The binder covers a patch made mostly of loops on chloramphenicol acetyltransferase from Rhodobacterales, where aromatic side chains lie among charged ones. It is a 65-residue minibinder that reaches this surface with an N-terminal loop and two helices.

Target sequence: MERSSVAVGRFTYGHDRMTVRQWKESANLRIGDFCSVAKGLTVFLGGGHRTDWITTFPFGHIFAEELGGTGIVGHPTTRGGVTIGSDVWIASNVTIFSGVATGDGAVIGGNATVTRDVGPFEGWAGNPARKIRDRF

Starting binder: SDFLDRINPEDMRELQREKAALREEMLAEFAENAGDPAAIRRIWRRYRRQLTALFDRYAEKAARQ

A model of the two together, with the target as the first chain:
Amino acid sequence: MERSSVAVGRFTYGHDRMTVRQWKESANLRIGDFCSVAKGLTVFLGGGHRTDWITTFPFGHIFAEELGGTGIVGHPTTRGGVTIGSDVWIASNVTIFSGVATGDGAVIGGNATVTRDVGPFEGWAGNPARKIRDRF
Amino acid sequence: SDFLDRINPEDMRELQREKAALREEMLAEFAENAGDPAAIRRIWRRYRRQLTALFDRYAEKAARQ
């Protein structure tokens, strides 16, 4: 079984305590620069393609191109991978499911369960997580 | 990064305050340019350069201590 890869950008911190769970196939986790990750983050990788996410990327991919300093560019989250942009704040005890993309500048509230893509500069909270703040 | 694990608490608070100020300024510019994607990209890139410079300054400070 191939192992999943994890790539984390410059000046991101707190991610060393995260739990990454891999199902059947290997998948990539990419986190951009300048992120703040609180304790208790769990990220699920693999487990098939998430076609129900196709319509949720209006701005996340645009900002993902700006991650070039770390080599993180346009992850194919439809393969069960997870992408987290730059300048993302993830509060305590968040869970992110496979196939989810979180856009640059997003804020994820404590105890959130993220099952849908998060747009850039949006605030999301709850279980399941829902947008509670628009981007700006 | 290793320096963020070793930075003293007062410097971490100052770093976070300066980052918050840069972010607030950037978001204000986003609001002023909401209908202009090219402007949004330029503002975002400038903000990232500002963050890089900010974090580099504190990393350099931590390395000297």
């Amino acid at each position: 079984m191939e192992r999943s890869s994890v790539a984390v950008g410059r000046f991101t911190y707190g991610h060393d305590r995260m739990t990454v769970r891999q199902w059947k196939e290997s998948a990539n986790l990419r986190i951009g620069d300048f992120c703040s990750v609180a304790k208790g983050l769990t990220v699920f990788l693999g487990g098939g393609h998430r076609t129900d996410w196709i319509t949720t990327f209006p701005f996340g991919h645009i900002f993902a191109e700006e991650l070039g300093g770390t080599g993180i560019v346009g992850h194919p989250t439809t393969r069960g991978g997870v992408t987290i942009g730059s300048d993302v704040w993830i509060a305590s005890n968040v869970t992110i499911f496979s196939g989810v993309a979180t856009g640059d500048g997003a804020v994820i509230g404590g105890n959130a369960t993220v099952t849908r893509d998060v747009g850039p500069f949006e605030g999301w909270a709850g279980n399941p997580a829902r947008k509670i703040r628009d981007r700006f | 990064s290793d320096f963020l694990d070793r930075i003293n608490p007062e410097d971490m608070r100052e770093l976070q305050r300066e980052k918050a100020a840069l972010r607030e300024e950037m978001l204000a510019e986003f609001a002023e340019n909401a209908g202009d994607p090219a402007a949004i990209r330029r503002i975002w890139r400038r903000y990232r350069r500002q963050l890089t410079a900010l974090f580099d300054r504190y990393a350099e400070k931590a390395a000297r201590q």

All structures and effects on binding here are computational predictions, not measurements. A script chooses the mutations, all in the binder, and each mutant is compared with the baseline, the best design so far. Mutations come in pairs, so neither partner can be judged alone.

## Arg41Leu and Leu51Lys

Carrying Arg41Leu and Leu51Lys in helix 2, the binder is predicted to bind far worse than the baseline. Arg41 only grazes target Ile62, while Leu51 rests against target Phe34. The mutant has no reliable pose, but putting a charge beside that aromatic ring is a plausible cost.

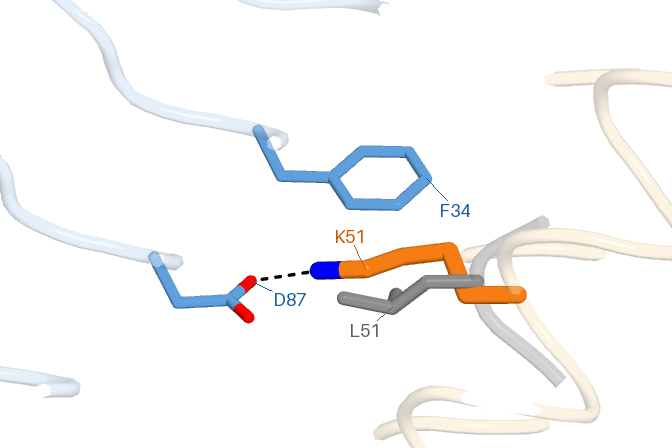
Leu51Lys near target Phe34 and Asp87, with the old side chain gray, the new one orange and target residues blue. Each close-up shows one of several predicted models, with close polar atoms joined by dashes; some don't hold up in repeat predictions, and the text doesn't count them.

## Leu4Tyr and Arg45Leu

Leu4Tyr with Arg45Leu probably makes no difference to predicted binding, and the baseline stays. In the loop, Tyr4 keeps leucine's contacts with target Phe11 and Tyr13 and adds a hydrogen bond to the Phe11 backbone. In helix 2, Leu45 cannot form a salt bridge with target Glu66, but binder Arg41 takes it over, perhaps compensating.

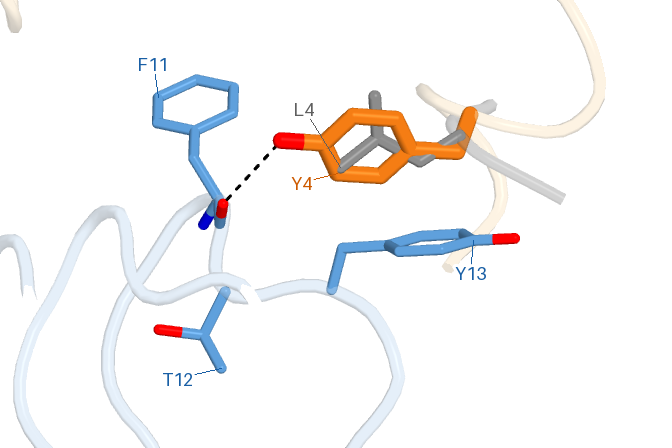
Leu4Tyr with target Phe11, Thr12 and Tyr13.

## Gln16Met and Arg48Gln

Gln16Met with Arg48Gln: a worse binder, by prediction. Position 16 in helix 1 has no stable target contact before or after. In helix 2, Arg48 forms a salt bridge with target Asp33 and a hydrogen bond with Ser86, whereas Gln48 merely brushes Phe34. Losing those contacts with little in return may explain the decline.

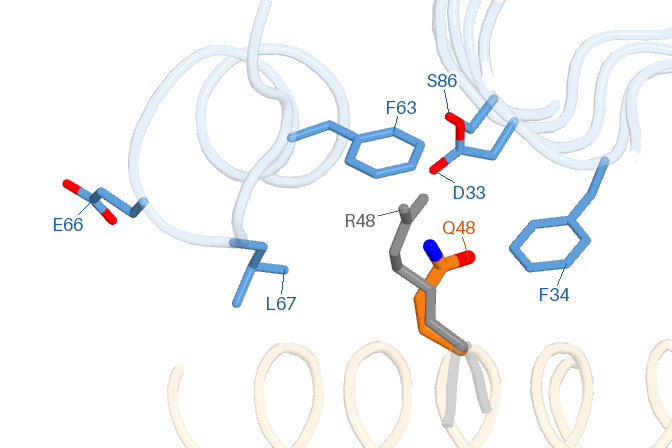
Arg48Gln with target Asp33, Phe34 and Ser86.

## Ala21Arg and Phe30Met

The Ala21Arg, Phe30Met mutant shows improved predicted binding and becomes the baseline. Both sites are in helix 1, where position 21 stays clear of the target. Met30 lies against target Phe121 and Phe136 as phenylalanine does, and binder Ile40 now reaches Phe136 too. Flexible methionine may let this hydrophobic cluster settle more closely.

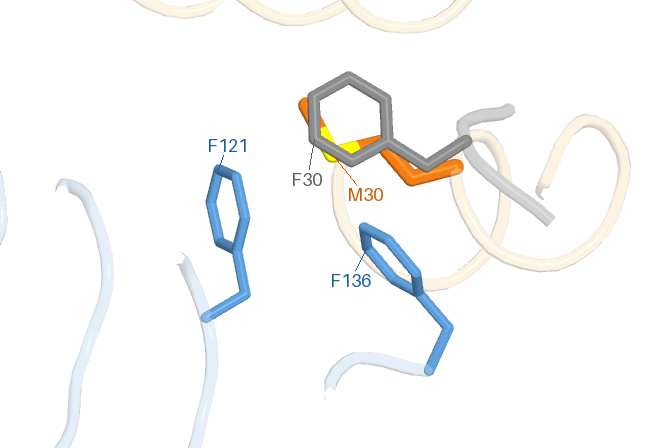
Phe30Met with target Phe121 and Phe136.

## Trp44Tyr and Phe55Trp

Carrying Trp44Tyr and Phe55Trp, the binder is expected to bind far worse than the baseline. In helix 2, Trp44 spans target Ser86, Asp87, Asp104 and Phe121, and Phe55 sits against target Phe11 and Phe34. No dependable pose emerges. Both replacements are aromatic, so ring size and shape may matter at either site.

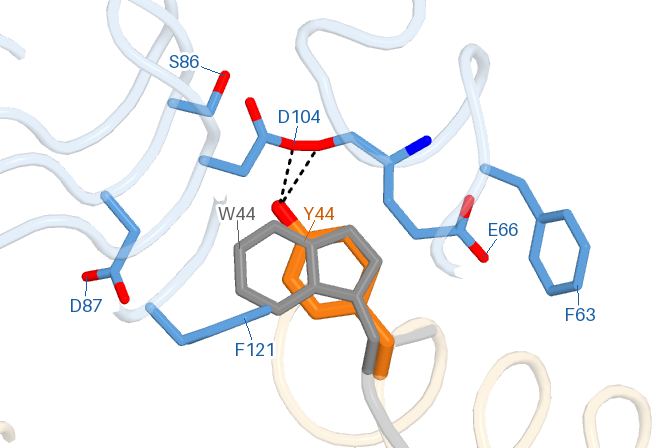
Trp44Tyr with target Ser86, Asp87, Asp104 and Phe121.

## Arg23Phe and Asp56Thr

Arg23Phe with Asp56Thr probably impairs binding in the model. In helix 1, Arg23 forms a salt bridge with target Asp87 and a hydrogen bond to the Gly105 backbone; Phe23 simply leans on Asp87 and Arg135. In helix 2, Thr56 gives up aspartate's salt bridge with target Arg10 and hardly reaches Phe11. Either lost charge pair could contribute.

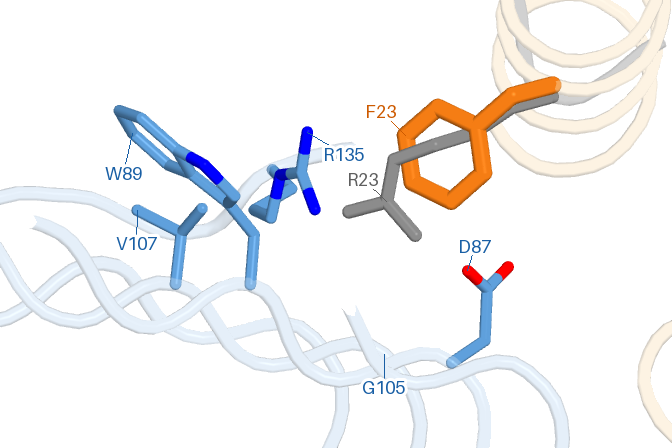
Arg23Phe with target Asp87, Gly105 and Arg135.

## Leu27His and Phe55Met

Leu27His with Phe55Met: a far worse predicted binder, with no trustworthy pose. Leu27 in helix 1 contacts target Phe136, and histidine brings polarity to that hydrophobic spot. Met55 stays nonpolar but lacks the flat ring that meets target Phe11 and Phe34. Either could weaken the packing.

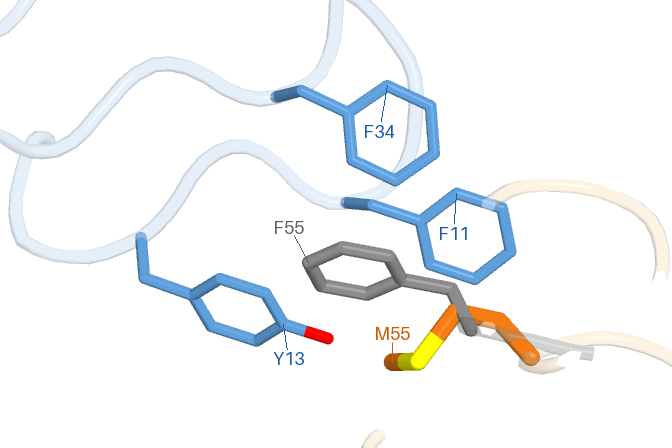
Phe55Met with target Phe11, Tyr13 and Phe34.

## Phe3Tyr and Arg23Tyr

The Phe3Tyr, Arg23Tyr mutant shows greatly reduced predicted binding. Tyr3 adds a hydroxyl to a loop ring that rests on target Phe11, and Tyr23 removes the charge paired with target Asp87. The model cannot place this mutant with confidence, though both aromatic replacements of Arg23 now accompany losses.

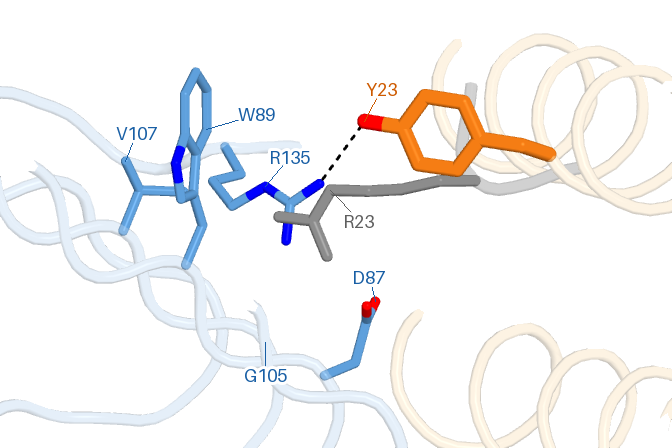
Arg23Tyr with target Asp87, Gly105 and Arg135.

## Leu4Met and Gln16Ser

Carrying Leu4Met and Gln16Ser, the binder is predicted to bind like the baseline, which stays. Met4 contacts target Tyr13 just as leucine does. Ser16 loses the hydrogen bond that Gln16 makes to Tyr13 in this baseline, suggesting that the bond matters little.

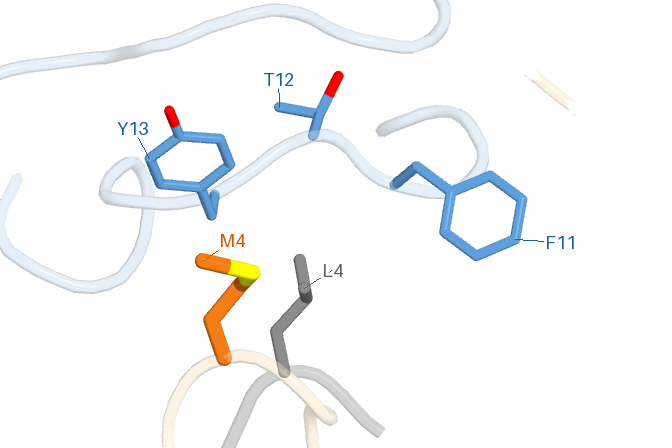
Leu4Met with target Phe11, Thr12 and Tyr13.

## Ala31Leu and Leu51Val

Ala31Leu with Leu51Val probably impairs binding severely in the model. Position 31 in helix 1 trades a glancing contact with target Phe136 for one with Arg135. Val51 still touches target Phe34, but binder Met30 and Ile40 lose Phe136, and binder Lys19 loses its hydrogen bond to the Phe34 backbone. Shorter valine or bulkier leucine may disturb how the helices sit.

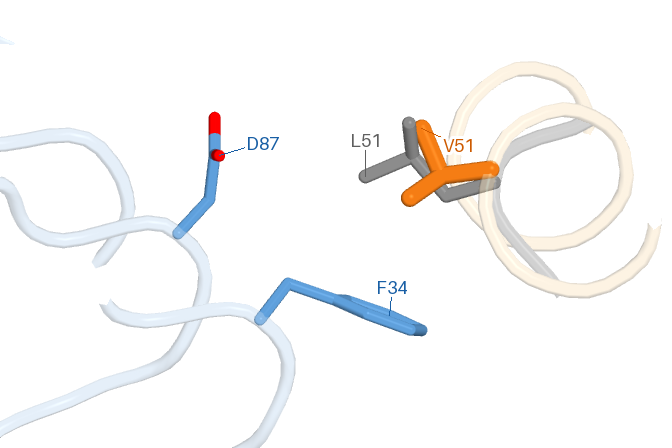
Leu51Val with target Phe34 and Asp87.

## Leu4Trp and Arg48Met

Leu4Trp with Arg48Met: a better predicted binder, and the new baseline. Where Leu4 touches only target Tyr13, the broad Trp4 ring also covers Phe11 and hydrogen-bonds to the Thr12 backbone. Met48 exchanges arginine's polar bonds for packing against target Phe34 and Ser86. The Asp33 salt bridge thus seems dispensable, perhaps because methionine offers a nonpolar contact that glutamine does not.

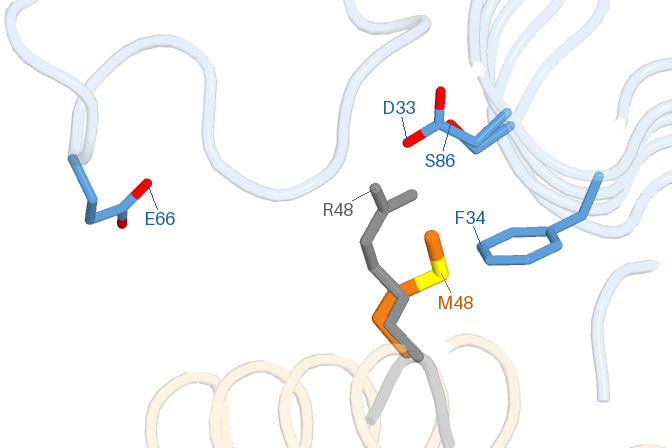
Arg48Met with target Asp33, Phe34 and Ser86.

## Arg45Glu and Asp56Glu

The Arg45Glu, Asp56Glu mutant shows improved predicted binding and replaces the baseline. Position 45 has no lasting target contact either way, and the longer Glu56 keeps the salt bridge with target Arg10.

The pose shifts. Binder Met26 gains target Phe136, binder Ile40 gains Phe121, and binder Arg41 pairs with Asp104, while binder Lys19 and Arg23 lose their salt bridges with target Asp87. Glutamate's extra reach may permit this seating, though the charge reversal could also contribute.

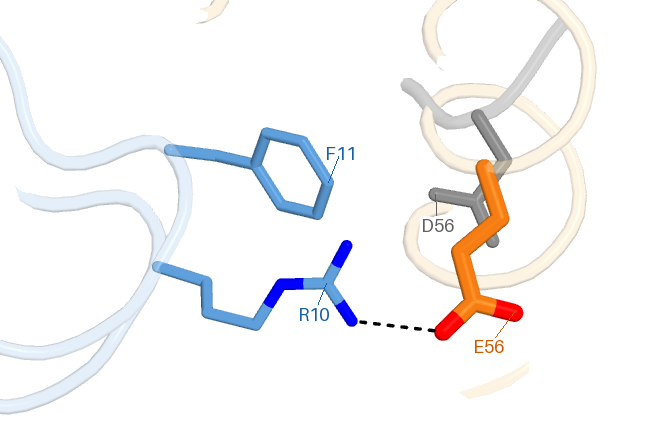
Asp56Glu with target Arg10 and Phe11.

## Leu27Ile and Leu51Gln

Carrying Leu27Ile and Leu51Gln, the binder is expected to bind far worse than the baseline. Ile27 largely withdraws from target Phe136. Gln51 keeps target Phe34 and adds a hydrogen bond to Asp87, but the new contacts of binder Met26, Ile40 and Arg41 disappear. With Lys, Val and Gln all in poorer mutants, position 51 may need both leucine's reach and its hydrophobicity.

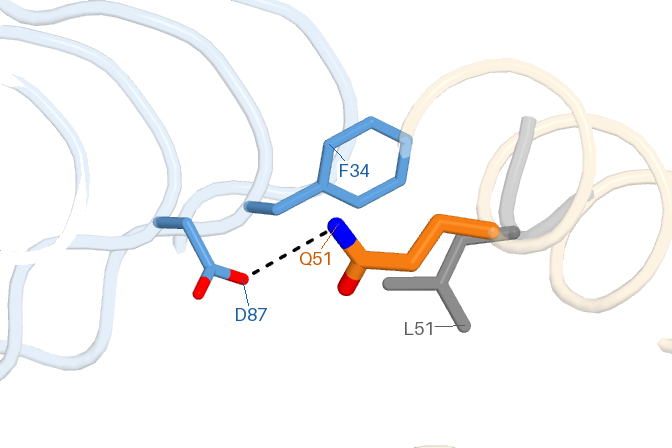
Leu51Gln with target Phe34 and Asp87.

## Met26Phe and Phe55Ile

Met26Phe with Phe55Ile probably causes a large drop in predicted binding, and no reliable pose remains. Phe26 puts a rigid ring where flexible methionine meets target Phe136. Ile55 takes away the ring against target Phe11 and Phe34. Both are hydrophobic, which points to shape as the likelier problem.

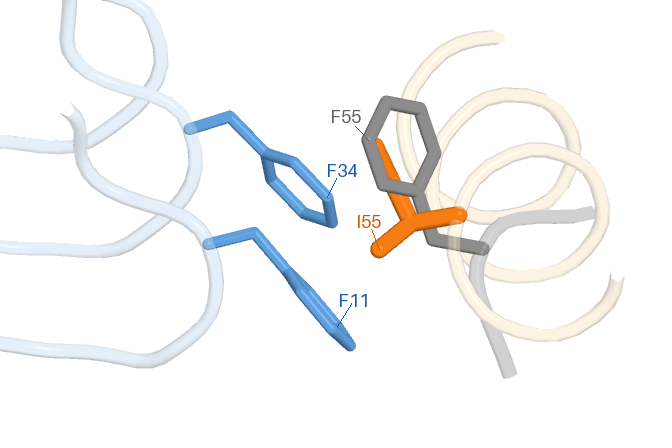
Phe55Ile with target Phe11 and Phe34.

## Arg41Ala and Phe55Arg

Arg41Ala with Phe55Arg: a far worse binder, by prediction. Ala41 loses arginine's salt bridge with target Asp104 and its contact with Phe121. Arg55 still lies against target Phe11 and Phe34, but brings charge to an aromatic site. The pose shifts, and binder Phe3, Met26 and Ile40 lose contacts with target rings. The returning salt bridges to target Asp87 apparently cannot compensate.

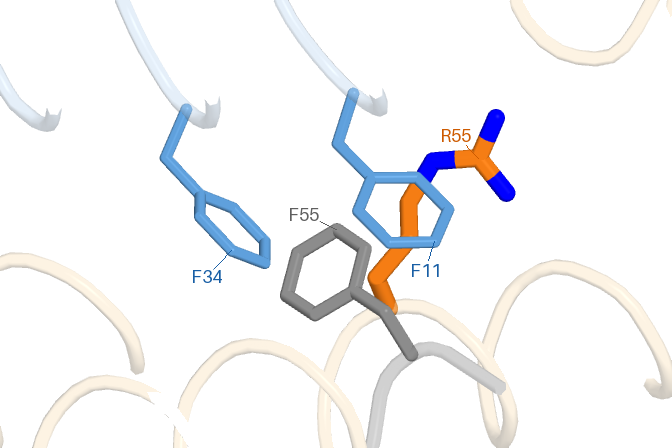
Phe55Arg with target Phe11 and Phe34.

## Trp44Tyr and Met48Lys

The Trp44Tyr, Met48Lys mutant shows sharply reduced predicted binding. Tyr44 holds target Asp104, now with a hydrogen bond, and Phe121, but gives up tryptophan's contacts with Ser86, Asp87 and Phe136. Lys48 makes no stable contact, whereas Met48 rests on target Phe34 and Asp87. The pose shifts, plausibly because the middle of helix 2 covers less of the target.

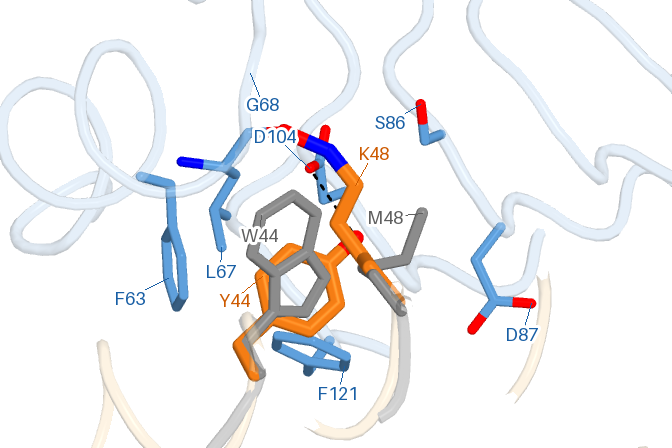
Trp44Tyr and Met48Lys near target Ser86, Asp87, Asp104 and Phe121, with the old binder laid onto the new pose.

## The design and its target

The best design carries Leu4Trp, Ala21Arg, Phe30Met, Arg45Glu, Arg48Met and Asp56Glu. It is predicted to bind far better than the start, with a confidently modelled interface.

Final binder: SDFWDRINPEDMRELQREKARLREEMLAEMAENAGDPAAIRRIWERYMRQLTALFERYAEKAARQ

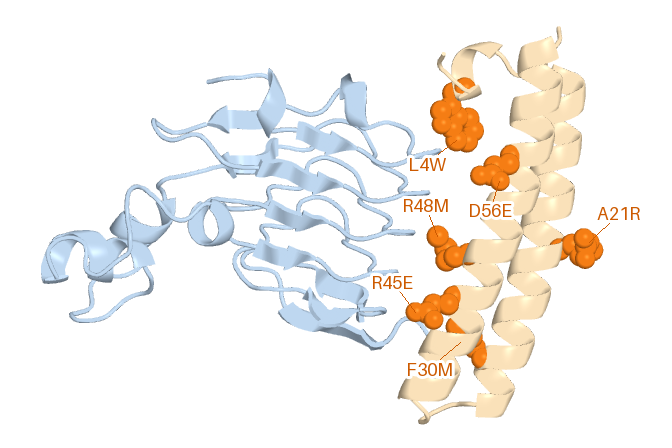
The whole final complex, with the target pale blue, the binder pale orange and side chains that differ from the start as orange spheres.

The predictions favor well-fitted nonpolar side chains on the target's aromatic rings. Binder Phe3 and Trp4 cover target Phe11, with Trp4 extending to Tyr13. Binder Met48, Leu51 and Phe55 gather around target Phe34, and Phe55 also meets Phe11. Binder Met26, Leu27, Met30 and Ile40 surround target Phe136. Between these groups, the large ring of binder Trp44 spans target Ser86, Asp87, Asp104, Phe121 and Phe136.

Charge is favored at the edges, with an acid at binder position 56 for target Arg10 and arginine at 41 for target Asp104. Salt bridges to target Asp33 and Asp87 appear expendable, and binder Arg23 ends up near the like-charged target Arg135.

Bearing in mind that every mutation has a partner, the predictions argue against replacing binder Leu27, Trp44, Leu51 or Phe55, even with similar residues. They also disfavor aromatics at 23, glutamine or lysine at 48, and losing the acid at 56.